# Nanobody mutations against 3-hydroxyacyl-[acyl-carrier-protein] dehydratase

The target is 3-hydroxyacyl-[acyl-carrier-protein] dehydratase from a Syntrophomonadaceae bacterium.

Target sequence: MNKSVMEVLPQKPPFLMVDRILELVHGKKAVGIKTLGSNEPYFSGHFPGHPIMPGVLLIEAINQVGEYVLLNDPKFNGKLVFFAGCNNVRFRRPAVPGDVLLITTELVDSESRIGLGRGKIEIEGKLACEADLSFYIEGQ

Starting nanobody, numbered sequentially along the chain: QVQLVESGGGLVQPGGRLRLSCAASGFTDPIDAMQWYRQSPGTERELVAAINLNVDLLDYGDSVKGRFTISRDNAKTTVYLEMNSLKPEDTATYYCSAISDFKKYWGRGTQVTVSS

A model of the two together, with the target as the first chain:
């Protein structure tokens, strides 16, 4: 049984972009889910009358699923993970209220404090966002 | 064909210095990260240093921090390990690794021996 995102992630509402983890391959991959409510705080301002999830928050959702994988490793438990950069970012379709985000993030090097991840978000089985991420886990 | 070739290993006295190089060739995708590992007989391979080539973030193993420095050339095809204040405990085979297109590649290693 996977630990809740609230137990593992340092982020809390309203900056928690993942409702729960559906699948975890320790040290390698996680699949998370987020249902977008109409009351998400960013929809009132982005954009008035045209609610669309900001693309940067889609990247943050990918990041948080990757953090979940990292922080489940005993050697990184309790540490902060800093988002250090991203590459190859594509936004293929908008995410709107009522959408269910399926968030997949894989890691390729979890042996050092410098991590590399590759993630995607799907809505109704279609690609909405993809990104390659770099992470840095706080020292000591 | 993808290759990682280490060089610069050898015999050195305690307190000495060496500079290792790892030359990457044959990669069709950008190299995202490179690492140095080392292994002594009868021990597990341990991380010595790592660099993320996209954002120039560095990490070091605790036993070498402050004595070793990882760096890269401008073309991001060669990484270096500057090894200072060498100790007998640093004696090992040093391996280069690289990550490209989400795959990890290894060199064949170079021997470093620190002895009186």
């Amino acid at each position: 049984m996977n630990k809740s995102v609230m137990e593992v992630l340092p982020q809390k509402p309203p900056f928690l972009m993942v409702d729960r983890i559906l699948e975890l391959v320790h040290g390698k991959k996680a699949v998370g889910i987020k249902t977008l409510g109409s009351n998400e705080p960013y929809f009132s301002g982005h954009f008035p009358g045209h609610p669309i999830m900001p693309g940067v928050l889609l990247i943050e959702a990918i990041n948080q699923v990757g953090e979940y994988v990292l922080l489940n490793d005993p050697k990184f438990n309790g540490k902060l993970v800093f988002f250090a950069g991203c590459n190859n970012v594509r936004f293929r379709r908008p995410a709107v209220p009522g959408d269910v985000l399926l968030i997949t993030t894989e890691l390729v090097d979890s042996e050092s404090r410098i991590g590399l991840g590759r993630g995607k978000i799907e809505i109704e089985g279609k690609l909405a966002c993809e990104a390659d991420l770099s992470f840095y886990i706080e020292g000591q | 064909q993808v290759q990682l070739v280490e060089s610069g290993g050898g015999l050195v006295q305690p307190g000495g210095r060496l500079r290792l190089s790892c030359a990457a060739s044959g990669f069709t995708d950008p190299i995202d990260a490179m690492q140095w590992y080392r292994q002594s007989p009868g021990t597990e391979r341990e991380l010595v240093a790592a660099i993320n080539l996209n954002v120039d973030l560095l990490d070091y193993g605790d036993s070498v921090k402050g004595r070793f420095t990882i760096s890269r050339d401008n073309a991001k095809t060669t990484v270096y390990l500057e090894m200072n204040s060498l100790k007998p405990e640093d004696t090992a085979t040093y391996y280069c690794s690289a990550i490209s297109d989400f795959k990890k590649y290894w060199g064949r290693g170079t021997q470093v021996t620190v002895s009186s």

All structures and binding outcomes here are computed predictions, not measurements.

## D59Y

Problem: With the starting nanobody as the reference, is predicted binding lower or higher after D59Y?

Solution: Lower. The binder's Asp59, in CDR2, forms a salt bridge with target Arg113, hydrogen-bonds to its backbone and rests against Ile114. Tyrosine removes the charge and adds bulk, and either could be responsible. The variant cannot be placed reliably on the target and is dropped.

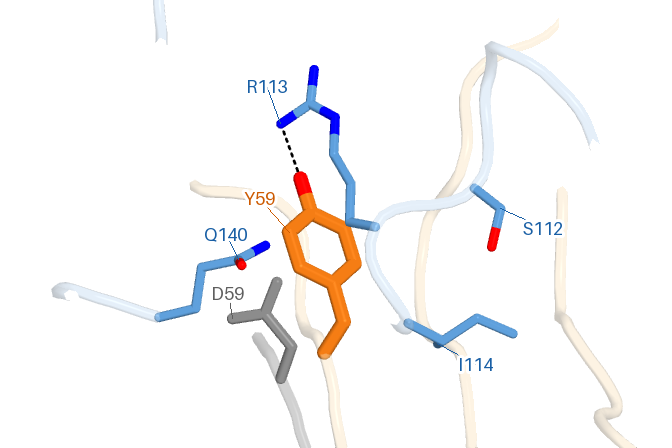
D59Y near target Arg113 and Ile114, with the old side chain gray, the new one orange and target residues blue. Dashes in these pictures mark polar contacts in a single prediction; the description keeps to bonds found in a majority of the models.

## N52L

Problem: Does N52L improve predicted binding?

Solution: No, it is roughly neutral. The binder's Asn52, in CDR2, lies against target Ile114 and hydrogen-bonds to Ser134. Leucine touches both but cannot make that bond. Binder Leu57 also leaves Ile114, while framework Lys65 gains a hydrogen bond to target Gln140. These changes may cancel, and the reference stays.

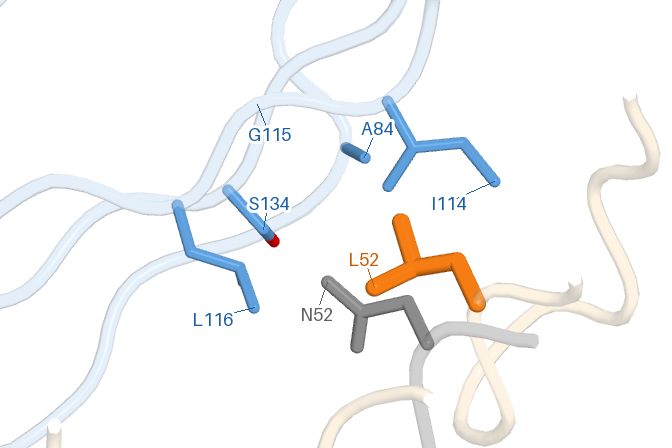
N52L beside target Ile114 and Ser134.

## F102L

Problem: How is modelled binding affected by F102L?

Solution: Very negatively. The binder's Phe102, in CDR3, covers target Glu106, Leu107, Val108, Gly117 and Arg118. A flat ring suits a patch where glycine leaves the strand exposed, and leucine probably cannot cover it as well. No dependable pose emerges, and the mutation is discarded.

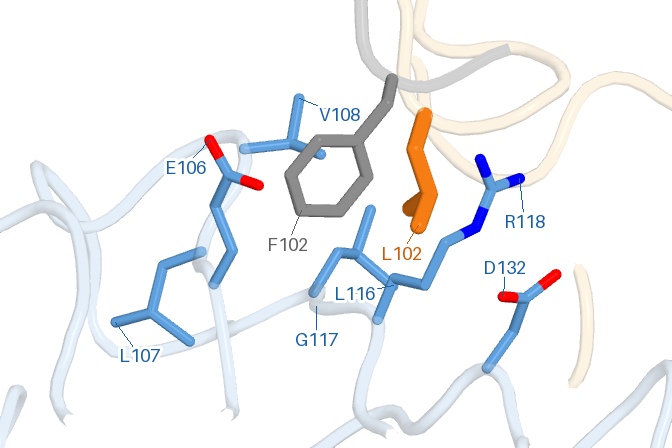
F102L among target Val108, Gly117 and Arg118.

## L58F+F102L

Problem: Would you expect L58F+F102L to help this binder engage the target?

Solution: No, it is predicted to hinder engagement. The binder's Leu58, in CDR2, only grazes target Ile114, while Phe102 again loses its ring. The decline is smaller than with F102L alone, but neither variant has a trustworthy pose to explain why. The reference is unchanged.

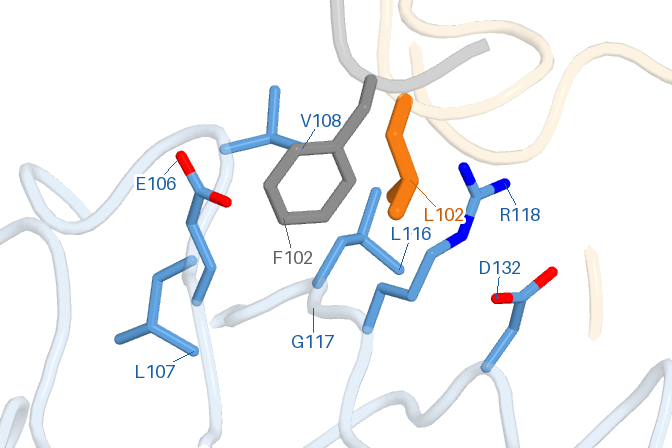
F102L near target Glu106, Gly117 and Arg118.

## F102V

Problem: Would the F102V variant bind more weakly than the reference, or more strongly?

Solution: Much more weakly, by prediction. Valine is shorter still than leucine and presumably leaves much of the target patch around Gly117 uncovered. The complex is again unresolved, suggesting that hydrophobic character alone is insufficient at binder position 102. Phenylalanine stays.

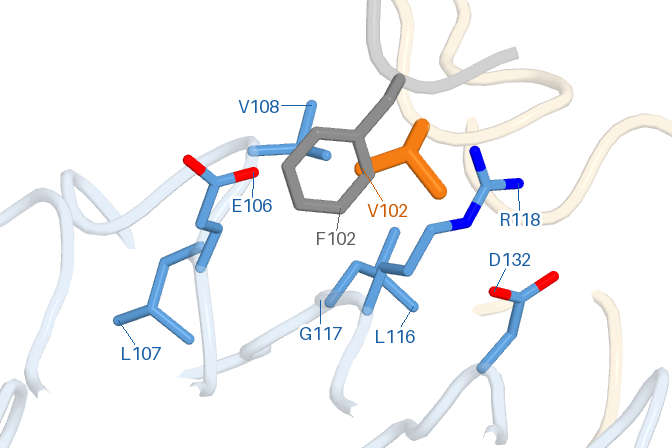
F102V facing target Leu107, Val108 and Gly117.

## N52I+I99V

Problem: Is predicted binding lower or higher after N52I+I99V?

Solution: Lower. Isoleucine at binder position 52 touches target Ile114 and Ser134 but gives up the hydrogen bond to the serine. In CDR3, shortening Ile99 to valine preserves contact with target Val108 and Leu116 but loses Asp109. Either mutation could contribute, and neither is kept.

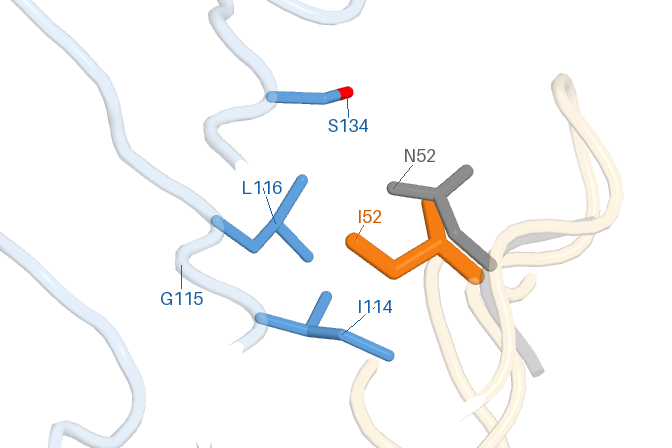
N52I next to target Ile114 and Ser134.

## N54D+L57I

Problem: Does N54D+L57I improve modelled binding?

Solution: No, it makes little difference. In the binder's CDR2, Asn54 only brushes target Asn87, and aspartate finds no lasting partner. Isoleucine at 57 keeps leucine's contact with target Tyr136 but loses Ile114. Binder Asp59 shifts from Ile114 toward Ser112. The packing seems merely rearranged, and the reference stands.

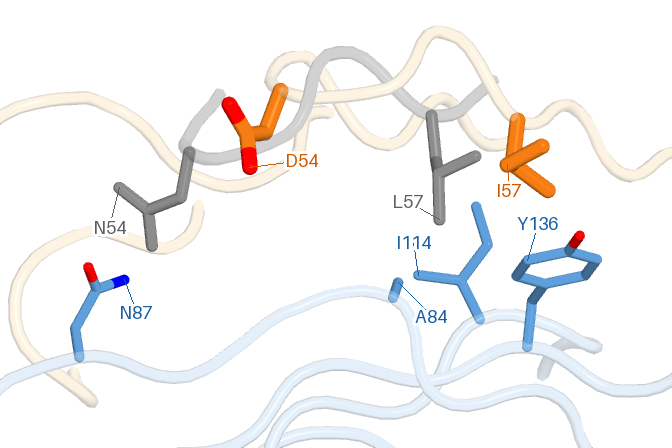
N54D+L57I with target Asn87, Ile114 and Tyr136.

## D101G+F102W

Problem: How is predicted binding affected by D101G+F102W?

Solution: Negatively. Glycine removes the salt bridge from binder Asp101 to target Arg118 and may loosen CDR3. Tryptophan keeps position 102 aromatic but could be too large for the patch. With paired mutations and no reliable pose, the cause remains open. Both are dropped.

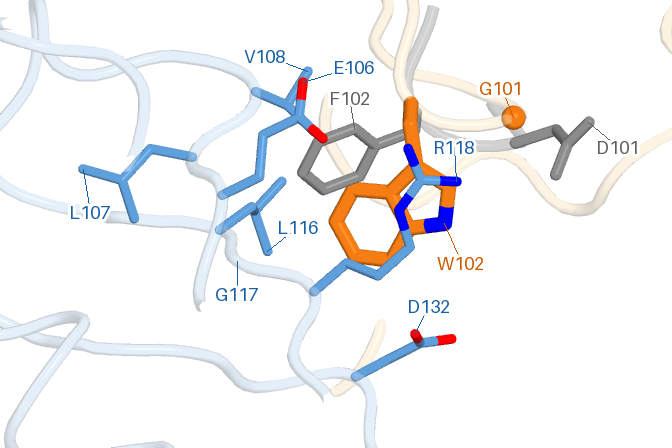
D101G+F102W near target Gly117, Arg118 and Asp132.

## N52L+L57I

Problem: Would you expect N52L+L57I to help the binder engage the target?

Solution: Yes, it is predicted to help. Binder Leu52 now rests on target Ile114 without the Ser134 hydrogen bond, and Ile57 touches Tyr136 but not Ile114. The backbone of binder Leu58 gains a hydrogen bond to target Arg113. Binder Asp59 moves from Ile114 toward Ser112 and loses its Arg113 salt bridge. One like-charge pairing, binder Lys65 with target Arg113, disappears, while another, binder Asp101 with target Asp132, appears.

Each mutation appeared earlier in a neutral variant, so together they may seat CDR2 better. This becomes the reference.

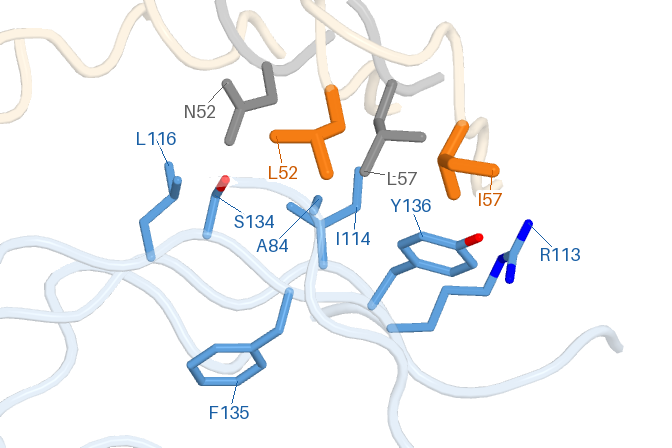
N52L+L57I against target Ile114, Ser134 and Tyr136.

## A50L+D101Y

Problem: Would the A50L+D101Y variant bind more weakly than the reference, or more strongly?

Solution: Far more weakly, the prediction says. The binder's Ala50, in CDR2, scarcely reaches target Ser112 and Ile114, and leucine adds nonpolar bulk there. Tyrosine at 101 removes the charge near target Asp132 but also the salt bridge to Arg118. No credible pose is available to separate these effects, and the pair is discarded.

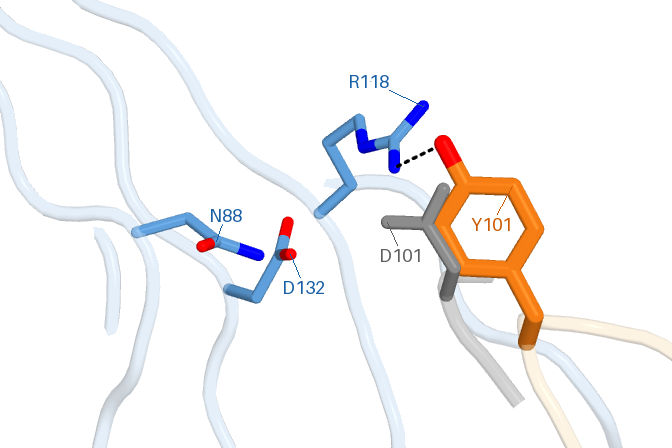
D101Y beside target Arg118 and Asp132.

## D32Y+V55L

Problem: Is modelled binding lower or higher after D32Y+V55L?

Solution: Neither; it is essentially the same. In the binder's CDR1, tyrosine keeps Asp32's contact with target Leu116 and also reaches Asn87. In CDR2, leucine sits on target Ala84 as Val55 does. Binder Lys104 gains a salt bridge to target Glu111. The contacts do not explain why these additions bring no benefit, and the reference stays.

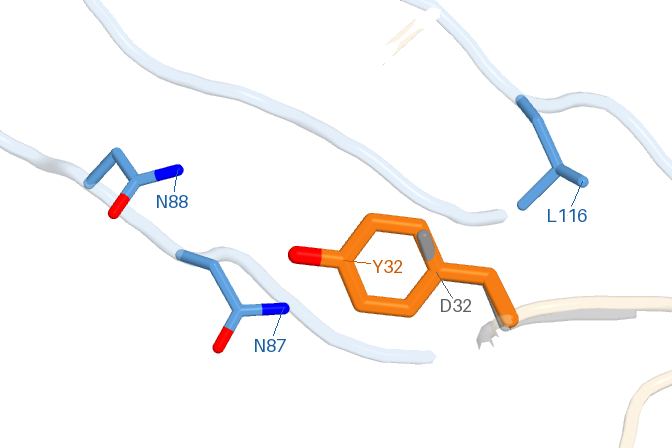
D32Y near target Asn87 and Leu116.

## K103R

Problem: Does K103R improve predicted binding?

Solution: No, it is about neutral. Neither lysine nor arginine at this CDR3 position makes a persistent contact with the target, so exchanging one positive side chain for another probably matters little. Lysine is retained.

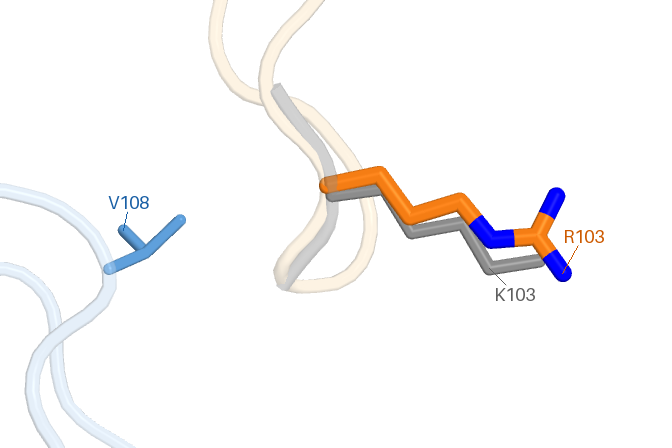
K103R with target Val108.

## I57V+L58T

Problem: How is predicted binding affected by I57V+L58T?

Solution: Positively. The smaller valine still touches target Tyr136, and threonine preserves the backbone hydrogen bond to Arg113. The new contacts arise elsewhere: binder Leu52 and Val55 reach Tyr136, and Lys104 touches target Asp109. Compact, beta-branched side chains suit a strand and may let CDR2 settle closer, though neither mutation can be credited alone. This variant becomes the reference.

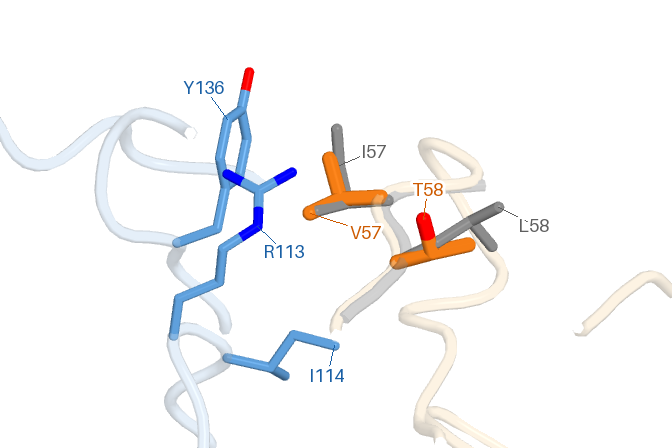
I57V+L58T alongside target Arg113, Ile114 and Tyr136.

## A50R

Problem: Would you expect A50R to help the binder engage the target?

Solution: Yes, according to the prediction. Where alanine barely reaches the target, arginine forms a salt bridge with Asp109, hydrogen-bonds to Ser112 and lies along Ile114. Its long stem and charged tip appear well matched to a hydrophobic spot beside an acidic loop.

Binder Val57 also gains target Ile114, although Leu52 leaves Tyr136. Binder Lys104 trades its contact with target Asp109 for a salt bridge to Glu111. A50R joins the reference.

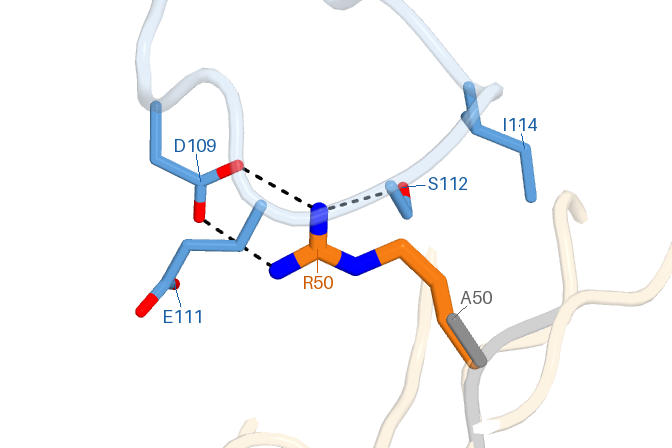
A50R among target Asp109, Ser112 and Ile114.

## D32T+L52I

Problem: Would the D32T+L52I variant bind more weakly than the reference, or more strongly?

Solution: More weakly, as modelled. Binder Asp32 rests on target Leu116, whereas threonine only skims Leu116 and Asn87. Isoleucine at 52 keeps target Ile114 and adds Tyr136, and binder Asp59 regains its salt bridge with target Arg113. Looser CDR1 packing or a poorer fit of isoleucine may outweigh those gains. Neither mutation is carried forward.

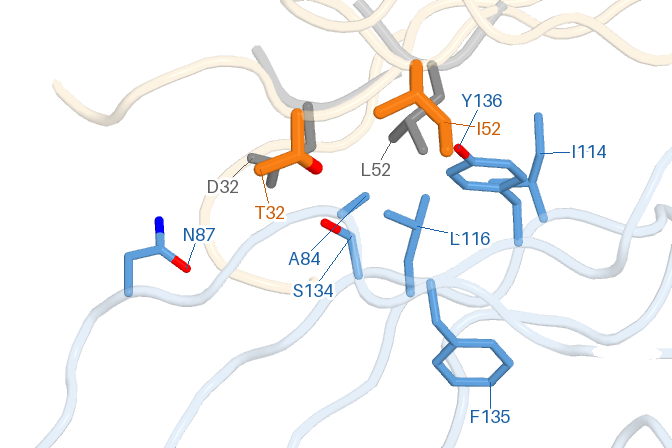
D32T+L52I near target Ile114, Leu116 and Tyr136.

## L52N+V57I

Problem: Is predicted binding lower or higher after L52N+V57I?

Solution: Lower. Binder Asn52 keeps target Ile114 and restores the Ser134 hydrogen bond, while Ile57 touches Ile114 and Tyr136 as valine does. Binder Asp32 and Asp101 gain hydrogen bonds to target Asn87 and Arg118 respectively, and Asp59 touches Ile114. However, binder Asn54 loses the hydrogen bond it makes in the reference to the backbone of target Ala84. The contacts do not clearly account for the decline, and the reference stands.

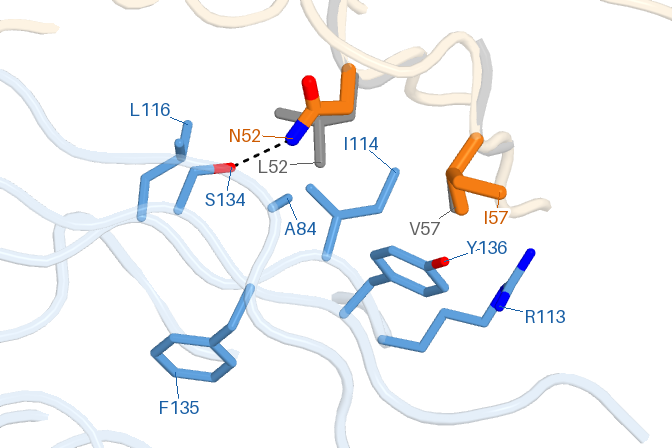
L52N+V57I with target Ile114, Ser134 and Tyr136.

## N54L

Problem: Does N54L improve modelled binding?

Solution: No, it is roughly unchanged. Leucine gives up binder Asn54's hydrogen bond to the backbone of target Ala84 and only lightly touches Ala84, Gly85 and Ser134. That bond therefore seems dispensable. The reference keeps asparagine.

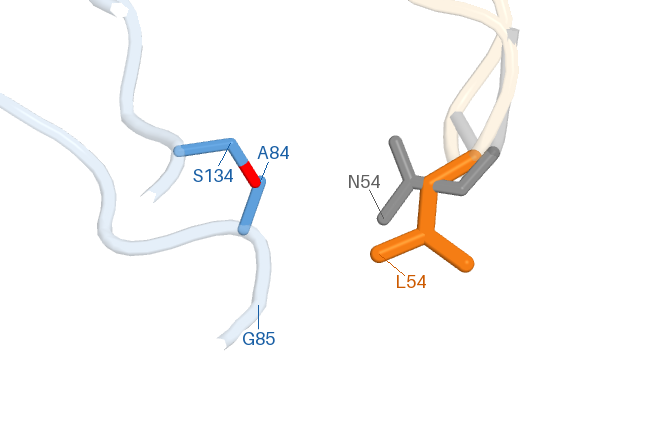
N54L beside target Ala84, Gly85 and Ser134.

## R50A+V57L

Problem: How is predicted binding affected by R50A+V57L?

Solution: Very negatively. Alanine loses binder Arg50's salt bridge to target Asp109 and hydrogen bond to Ser112, and hardly reaches Ile114. Leucine at 57 still touches target Ile114 and Tyr136, but binder Val55 leaves Ala84 and Lys104 loses its salt bridge to Glu111. Binder Asp59 again pairs with target Arg113. Since A50R helped alone, reversing it probably explains part of the fall, and the larger leucine may add to it. Both are dropped.

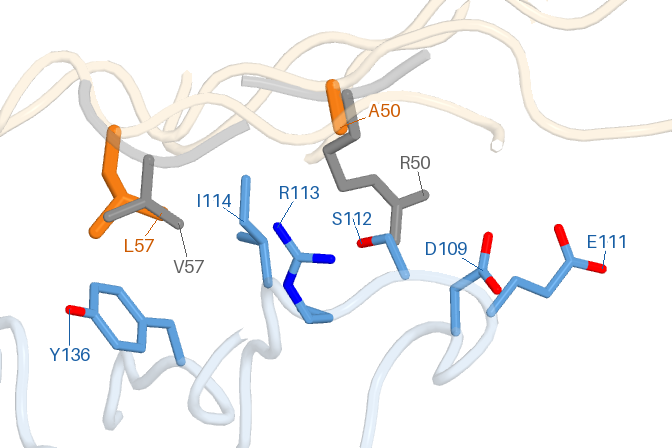
R50A+V57L near target Asp109, Ile114 and Tyr136.

## The resulting design

The best design carries A50R+N52L+L57V+L58T, all in CDR2. It is predicted to bind far better than the starting nanobody, and its interface is modelled with confidence.

Final sequence: QVQLVESGGGLVQPGGRLRLSCAASGFTDPIDAMQWYRQSPGTERELVARILLNVDVTDYGDSVKGRFTISRDNAKTTVYLEMNSLKPEDTATYYCSAISDFKKYWGRGTQVTVSS

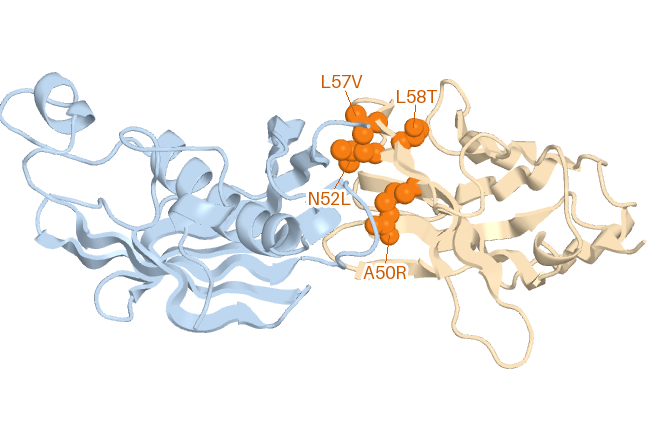
The whole final complex, with the target pale blue, the binder pale orange and the side chains that differ from the start as orange spheres.

## What this target wants from a binder

The predictions favor phenylalanine at binder position 102, covering the target strands around Val108, Gly117 and Arg118. Smaller aliphatic replacements fare much worse. Nearby, they favor keeping binder Ile99 against target Val108 and Leu116, and Asp101 paired with Arg118, although both are only tested alongside other mutations.

At the target's acidic loop, they favor long, positive side chains and hydrogen-bond donors. Binder Arg50 has the clearest support, reaching target Asp109 and Ser112. In the final model, binder Lys104 and framework Tyr37 also engage target Asp109 and Glu111.

Over target Ile114 and Tyr136, they favor modest hydrophobic side chains: binder Leu52 and Val57, accompanied by Thr58, whose backbone bonds to target Arg113. Binder Asp59 fares better than tyrosine, though its salt bridge appears optional. Binder positions 54 and 103 tolerate the replacements tried.

The predictions argue against shrinking the binder's Phe102, removing Arg50 or placing tyrosine at 59. Variants with isoleucine at 52, or with a larger residue in place of Val57, also fare worse, though each carries another mutation. Extra contacts alone are a poor guide, since several variants gain them with no predicted benefit.